# A nanobody against a Pseudonocardiaceae DUF6292 protein

The starting design was a nanobody that laid all three CDRs against helices and neighbouring loops of its target, a DUF6292 domain-containing protein from Pseudonocardiaceae. Every structure and binding outcome here was computed, not measured.

Target: MDDSALISLGLARYVQAVAEEVGVPPEGTEFEVSDTATAYLGLEGPGRDLMLLWNEQRGWWIAVETDPTEQPVVVAHLGLPLVPPPDEVARFVDEVLAGKRGGPEPEVGAQDRHRLAGRLSDYLR

Starting nanobody: QVQLQESGGGLVQAGGSLRLSCTTSGFTSNVYFISWFRQAPGEEREFVGEISWRGYVTRYADSVKGRFTISRDNAKNTFYLQMNSLKTEDTAVYYCARADYVGDGGYLSGEFDPWGQGTQVTVSS

Folding the sequences together gives this model.
């Protein structure tokens, strides 16, 4: 059982758990494990939609969806840890909706894929 | 159709308590707050407080802090305004409304749509 398989299965379950806590249906979620593990959850709003984003280097952040001709607008970063409990992610979403902004983009060095697989494997049960 | 309906208003003695309900239907967004406002005769609507749909963030006007509490039910379709230590100046029509904050980095208006029909609260001395 290799780390890439564990990451793919674990990330799918983790994203599902986060989506349930945040209130995003499965159709509004995506994830991919390639050179980088990434995830996306769509947060629908009355204006431009928000994106709840994750990758193995930055953790979670929120950005405003923009047209291709506009610069992306990053609203806020959650920070470390990379795989926080789903309710901490949902709280972060509420804080951003209430006006939280900014925060330094975390400089998470290359994550050991083995450690990431270990963290995500908790969601395989 | 997206709708909000308040209930629970009435006549109460100063120092007493009352709980208002705001029942939501037809909502599909996950990035909103439920906000409570009140309006005394001849005055503009005044913000009372709000709660995020996920429930992790609440905020209150200074005039009601410590006396009023906003909460929601487990099904996330009914929101409550618990009013304690009521004063005659709390007499007003109370409204709930959906509030959409943040959608594109602070450019989203604080529009409130829909609104409920209002429920009268009268606090007698």
């Amino acid at each position: 059982m290799d780390d890439s398989a564990l990451i793919s299965l674990g990330l799918a379950r983790y994203v599902q758990a986060v989506a349930e806590e945040v209130g995003v249906p499965p159709e509004g979620t995506e994830f991919e494990v390639s050179d980088t593990a990434t995830a996306y959850l769509g947060l629908e709003g009355p204006g431009r939609d928000l994106m709840l984003l994750w990758n193995e280097q930055r953790g979670w952040w929120i950005a405003v969806e923009t047209d291709p001709t506009e610069q992306p607008v990053v609203v806020a970063h959650l920070g470390l840890p990379l795989v926080p409990p789903p309710d901490e992610v949902a709280r972060f979403v509420d804080e951003v909706l209430a006006g939280k902004r900014g925060g330094p983009e975390p400089e998470v060095g290359a994550q050991d894929r083995h450690r990431l697989a270990g963290r995500l494997s908790d969601y395989l049960r | 159709q997206v709708q909000l309906q308040e209930s629970g208003g009435g006549l109460v003695q100063a120092g007493g308590s009352l709980r208002l309900s705001c029942t939501t239907s037809g909502f599909t967004s996950n990035v909103y707050f439920i906000s409570w406002f009140r309006q005394a005769p001849g005055e503009e609507r005044e913000f009372v407080g709000e709660i995020s749909w996920r429930g992790y963030v609440t905020r209150y006007a200074d005039s009601v802090k410590g006396r009023f509490t906003i909460s929601r039910d487990n099904a996330k379709n009914t929101f409550y305004l618990q009013m304690n230590s009521l004063k005659t100046e709390d007499t007003a029509v109370y409204y709930c409304a959906r509030a959409d904050y943040v959608g594109d980095g602070g450019y989203l208006s604080g529009e409130f749509d829909p609104w409920g029909q209002g429920t009268q609260v009268t606090v007698s001395s």

Numbering is sequential along each chain, not by an antibody scheme, and all mutations are in the binder.

CDR2 gathered around the target's helical Asp94: Ser52 hydrogen-bonded to it, Arg54 formed a salt bridge, and Tyr56 and Val57 packed against it. In CDR1, Ser29 and Asn30 hydrogen-bonded to the target backbone at Glu44 and Gly23, while Val31 and Phe33 met target Leu97. CDR3 rested Asp100 on target Pro46, and Val102 on target Leu97 and Arg101. Each trial was compared with the best design so far, the parent.

## Trial 1: p.Val31Arg+p.Phe33Val+p.Tyr56Arg+p.Gly103Tyr

Predicted affinity fell sharply with these mutations, and no reliable pose emerged. Binder Val31 and Phe33 had covered a hydrophobic patch around target Leu97, so adding charge and removing bulk there may have hurt, as may losing binder Tyr56.

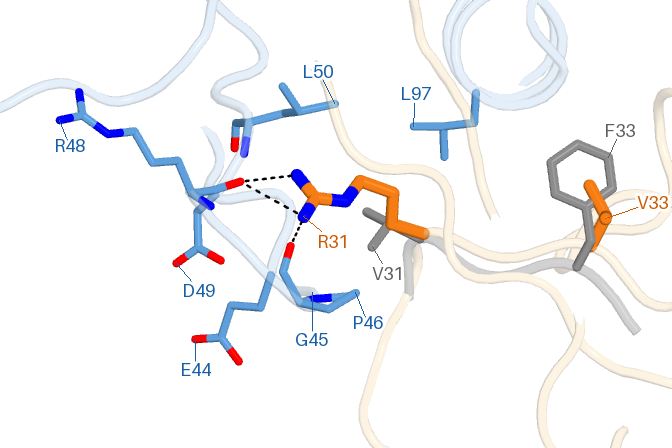
Here p.Val31Arg+p.Phe33Val appears with target Glu44, Pro46 and Leu97, with old side chains gray, new ones orange and target residues blue. Only one of the repeated predictions is pictured each time, with dashes for its possible hydrogen bonds; some don't hold up in repeat predictions, and the text doesn't count them.

## Trial 2: p.Asp100Leu+p.Val102Met

This pair ranked higher and became the parent. Binder Leu100 kept the contact with target Pro46, whose nonpolar ring plausibly suits leucine better than a carboxylate. Binder Met102 lay against target Arg48 instead of Leu97 and Arg101. Either mutation could have supplied the gain.

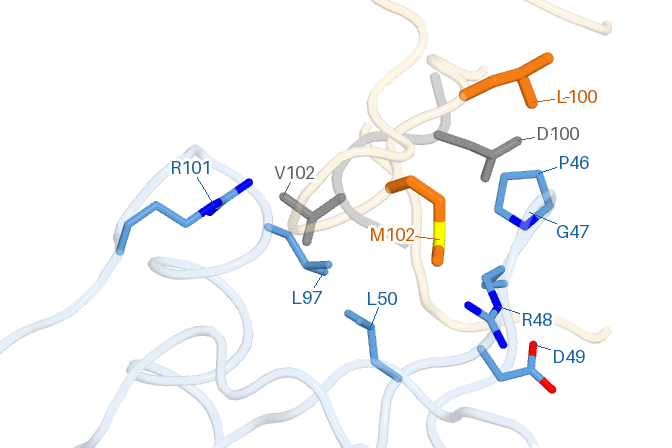
The pair p.Asp100Leu+p.Val102Met is shown with target Pro46, Arg48 and Leu97.

## Trial 3: p.Phe33Asn+p.Arg54Asn+p.Val57Asn+p.Asp104Val

The combination was predicted to be very harmful, leaving no trustworthy pose. Asparagines replaced both the arginine paired with target Asp94 and the hydrophobic side chains against target Ala98, so several losses may have compounded.

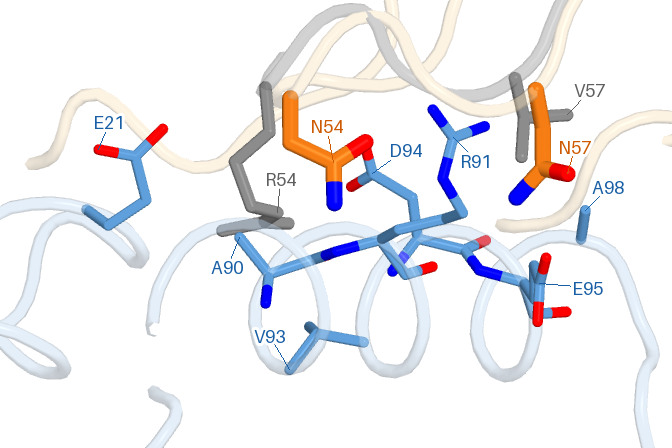
Overlaid on the parent's pose, p.Arg54Asn+p.Val57Asn appears beside target Asp94, Glu95 and Ala98.

## Trial 4: p.Arg54Leu+p.Val57Thr+p.Met102Ile+p.Gly103Asp

This variant ranked far lower and could not be placed confidently. Leucine cannot reproduce binder Arg54's salt bridge or its hydrogen bond to the target's Val22 backbone, a likely cost that cannot be separated from the other mutations.

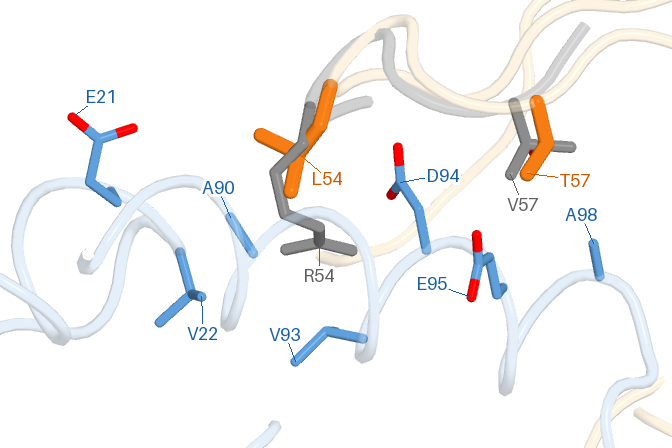
Target Val22, Asp94 and Glu95 are drawn around p.Arg54Leu+p.Val57Thr.

## Trial 5: p.Ser52Lys+p.Gly55Tyr

These mutations were expected to reduce affinity greatly. No dependable pose remained. Binder Ser52 had hydrogen-bonded to target Asp94, with binder Gly55 grazing it. Although lysine offers a complementary charge, the larger side chains probably lacked room.

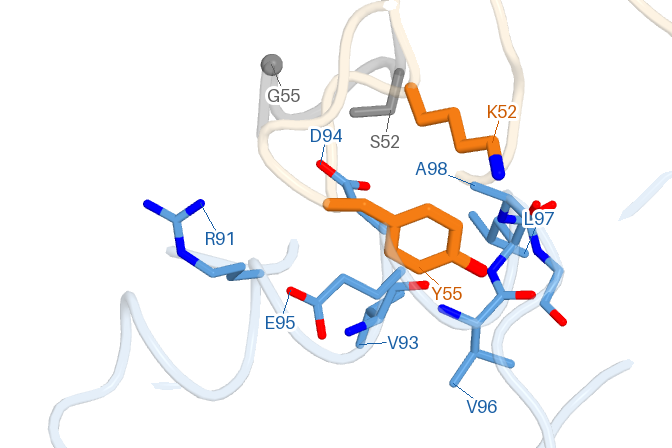
The view superimposes p.Ser52Lys+p.Gly55Tyr on the parent's pose, near target Arg91, Asp94 and Leu97.

## Trial 6: p.Asn30Leu+p.Arg54Leu

With these leucines, predicted affinity fell. Binder Leu54 preserved packing against target Val22, Ala90 and Asp94, but offered a backbone hydrogen bond in place of the salt bridge. Binder Leu30 lost asparagine's hydrogen bonds to the target backbone at Val22 and Gly23, and binder Ser29 and Tyr56 lost theirs to target Glu44 and Glu21. Packing apparently could not replace this polar network.

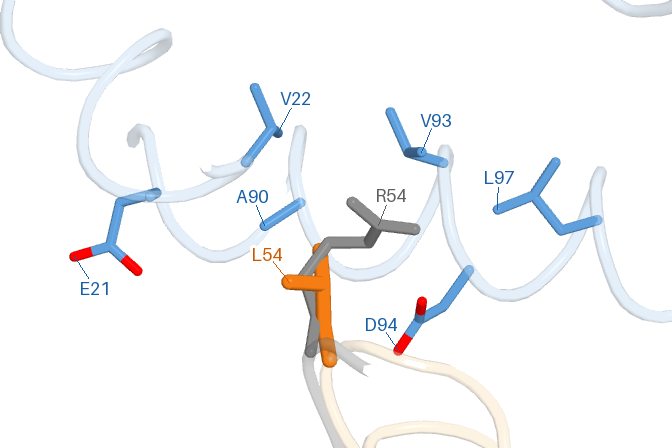
The close-up shows p.Arg54Leu among target Val22, Ala90 and Asp94.

## Trial 7: p.Tyr101Thr+p.Gly103Ala

The pair ranked far below the parent. Binder Thr101 packed against target Leu97, which tyrosine had only brushed, while binder Ala103 found no lasting contact. The pose shifted and CDR1 exchanged its hydrogen bonds for others, suggesting that the damage spread beyond CDR3.

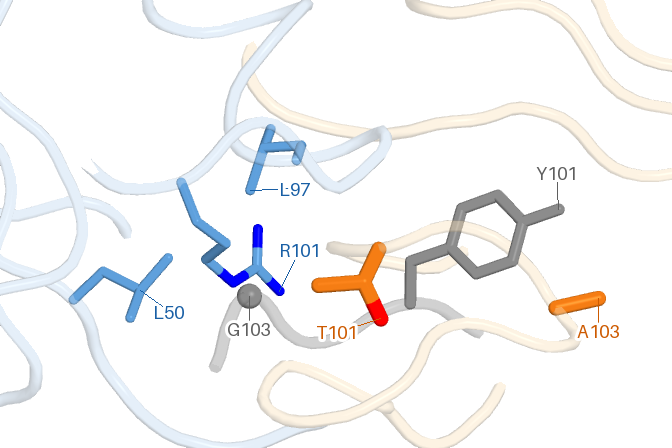
Target Leu50, Leu97 and Arg101 accompany p.Tyr101Thr+p.Gly103Ala.

## Trial 8: p.Val31Ala+p.Tyr56Gly+p.Tyr101Phe+p.Gly103Asp

A large fall in predicted affinity followed, and the pose became uncertain. Glycine removed the ring lying along target Ala90, Arg91 and Asp94, and alanine shortened the side chain against target Leu43. Lost packing is a reasonable explanation.

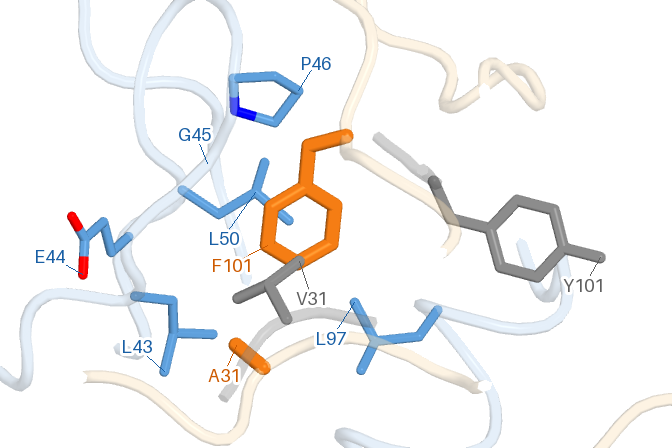
Here p.Val31Ala+p.Tyr101Phe is drawn with target Leu43, Pro46 and Leu97.

## Trial 9: p.Val31Ile+p.Met102Val

Together these were predicted to be strongly harmful. Binder Ile31 retained only target Leu43 from valine's broader contacts, and binder Val102 lost target Arg48. The pose moved, breaking hydrogen bonds from binder Ser29 and Asn30. Since the starting design accommodated Val102, a poor fit of isoleucine is plausible but unproven.

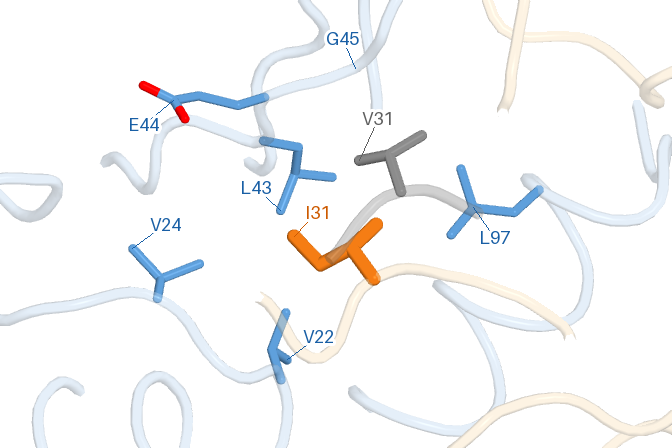
The mutation p.Val31Ile is shown beside target Leu43, Glu44 and Leu97.

## Trial 10: p.Ser52His+p.Trp53Thr

This variant ranked much lower, with no convincing pose. Histidine may have crowded target Asp94 where serine had fitted. Binder Trp53 had only skimmed target Val22, though it might have supported the shape of CDR2.

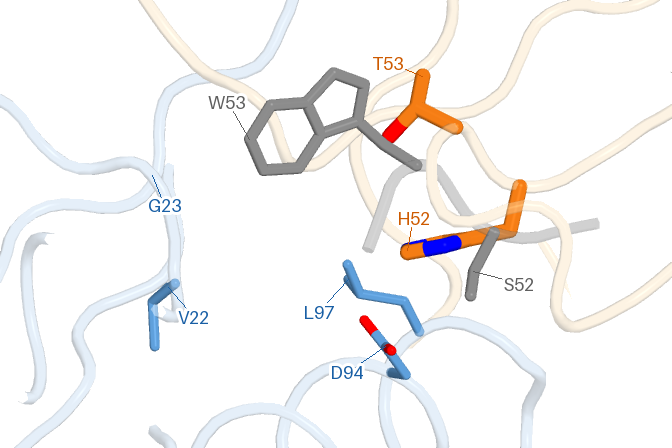
Target Val22, Gly23 and Asp94 are shown with p.Ser52His+p.Trp53Thr.

## Trial 11: p.Arg54Phe+p.Asp104Glu

The pair was expected to reduce affinity. Binder Phe54 added packing against target Val93 but gave up the salt bridge, probably a poor trade. Binder Glu104 made no steady contact, and in the shifted pose binder Tyr56 hydrogen-bonded to the target's Asp87 backbone instead of Glu21.

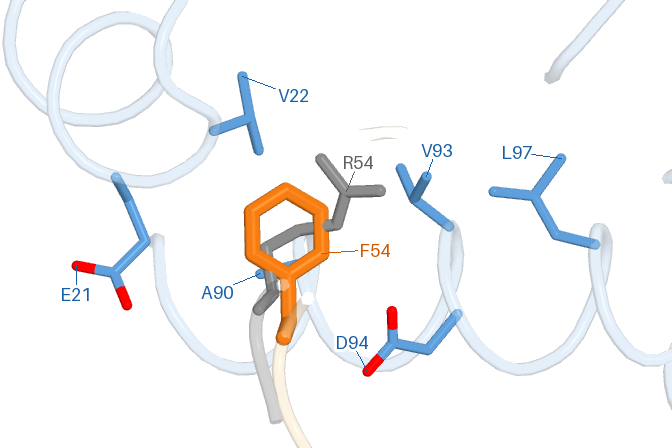
The view shows p.Arg54Phe with target Val22, Val93 and Asp94.

## Trial 12: p.Val31Met+p.Tyr101Trp+p.Gly103Asp+p.Leu108Met

Predicted affinity rose, and all four mutations were carried forward. In a shifted pose, binder Trp101 packed against target Leu50 and Leu97, its larger ring perhaps covering hydrophobic surface that tyrosine had hardly reached. Binder Met31 kept target Leu43 and Leu97, binder Asp103 met target Arg48, and binder Met108 had no stable partner. No mutation can take sole credit.

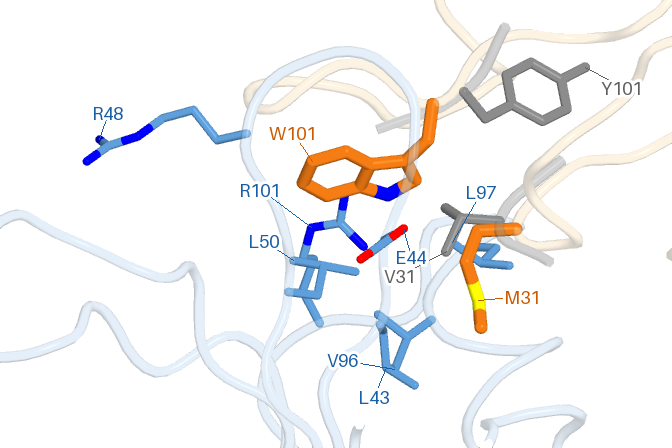
Target Leu43, Leu50 and Leu97 are drawn around p.Val31Met+p.Tyr101Trp.

## Trial 13: p.Asn30Gly+p.Phe33Arg+p.Arg54Lys+p.Trp101Tyr

This set was predicted to be severely harmful and gave no reliable pose. Lysine preserved the charge at binder position 54, but arginine brought charge to a position facing target Leu97 and Ala98. That mismatch, or losing the tryptophan and asparagine contacts, could have contributed.

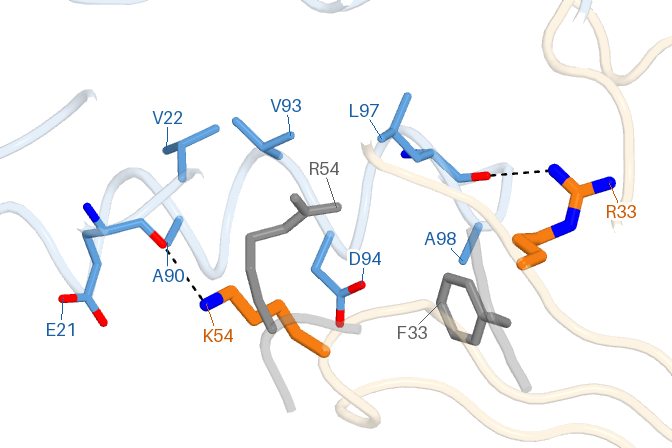
Here p.Phe33Arg+p.Arg54Lys appears with target Asp94, Leu97 and Ala98.

## Trial 14: p.Tyr56His+p.Gly106Ile

These mutations ranked lower. Binder His56 kept the backbone hydrogen bonds to target Arg91 and Asp94, but lost the hydrogen bond to target Glu21 and packing against target Asp87, presumably through shorter reach. Binder Ile106 did not engage the target steadily.

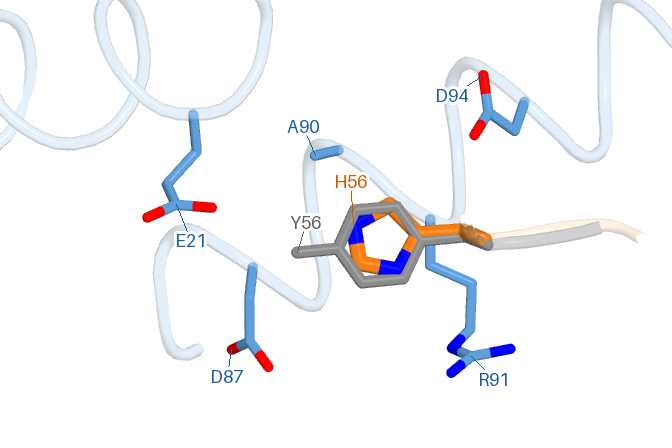
The close-up shows p.Tyr56His with target Glu21, Asp87 and Arg91.

## Trial 15: p.Val57Tyr+p.Asp103Ser

Predicted affinity fell with this pair. Binder Tyr57 lay against target Ala98 rather than Asp94 and Glu95, and binder Tyr56 lost its backbone hydrogen bond to target Arg91, suggesting that the added bulk disturbed CDR2. Binder Ser103 also gave up target Arg48.

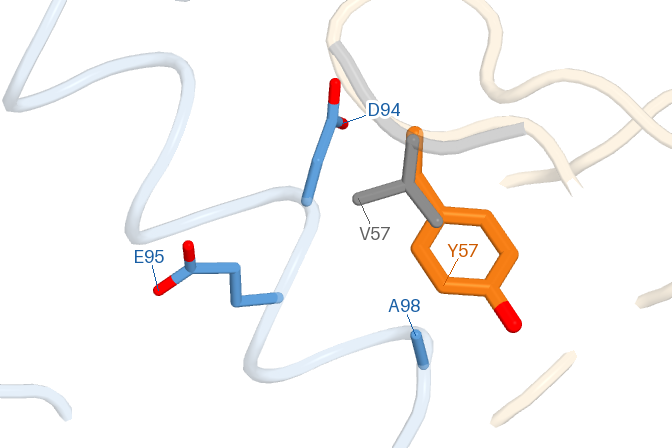
Target Asp94, Glu95 and Ala98 are shown beside p.Val57Tyr.

## Trial 16: p.Phe33Met+p.Ala99Lys

This pair was expected to enhance affinity and became the parent. Binder Met33 kept phenylalanine's contacts with target Leu97 and Ala98, which binder Lys99 merely grazed, so local contacts explain little. The benefit may have been indirect: binder Trp101 gained a backbone hydrogen bond with target Arg48, and binder Ser29 and Arg98 settled against target Gly45 and Pro46, although binder Asp103 lost its packing.

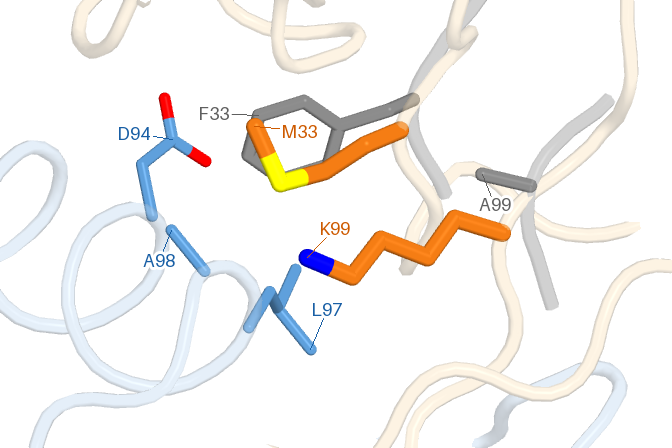
The pair p.Phe33Met+p.Ala99Lys is drawn with target Asp94, Leu97 and Ala98.

## Trial 17: p.Asn30Asp+p.Arg54Leu

The variant ranked far lower. Binder Asp30 lost the hydrogen bond to target Gly23 and put a negative charge near target Glu44, while binder Leu54 again lacked the salt bridge. Repulsion probably added to those losses.

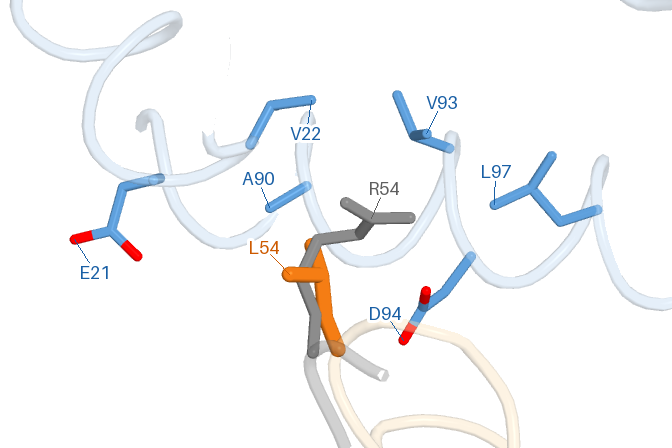
Here p.Arg54Leu is shown with target Val22, Ala90 and Asp94.

## The final design

The best design came from trial 16 and ranked far above the start, with a confidently predicted interface. It combined the mutations of trials 2, 12 and 16.

Final nanobody: QVQLQESGGGLVQAGGSLRLSCTTSGFTSNMYMISWFRQAPGEEREFVGEISWRGYVTRYADSVKGRFTISRDNAKNTFYLQMNSLKTEDTAVYYCARKLWMDDGGYMSGEFDPWGQGTQVTVSS

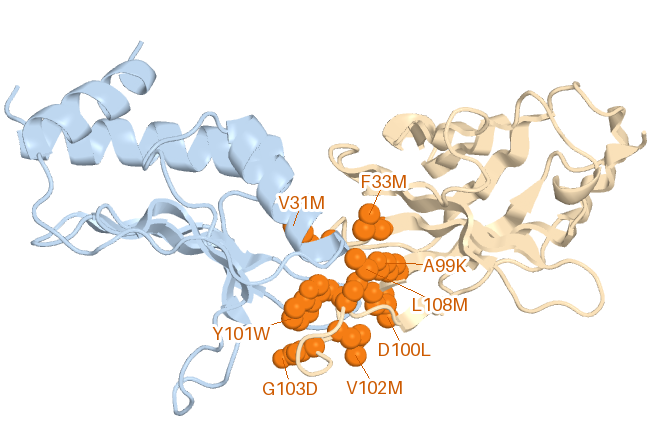
The final complex shows the target in pale blue, the binder in pale orange and the mutated side chains as orange spheres.

## What this target wants

The predictions favored an intact CDR2 around target Asp94: small, polar Ser52, salt-bridging Arg54, compact Val57, and Tyr56 reaching target Glu21. In CDR1 they favored neutral Ser29 and Asn30 bonding to the target backbone, with flexible hydrophobic methionines at 31 and 33 against target Leu43, Leu97 and Ala98. In CDR3 they favored leucine at 100 on target Pro46, and tryptophan at 101, which finally contacted target Leu50, Val64, Val75 and Leu97.

They disfavored, in the binder, replacing Arg54, enlarging 52 or 57, shortening 56, an acid at 30, and arginine at 31 or 33. Because mutations always came in combination, each preference remains an inference.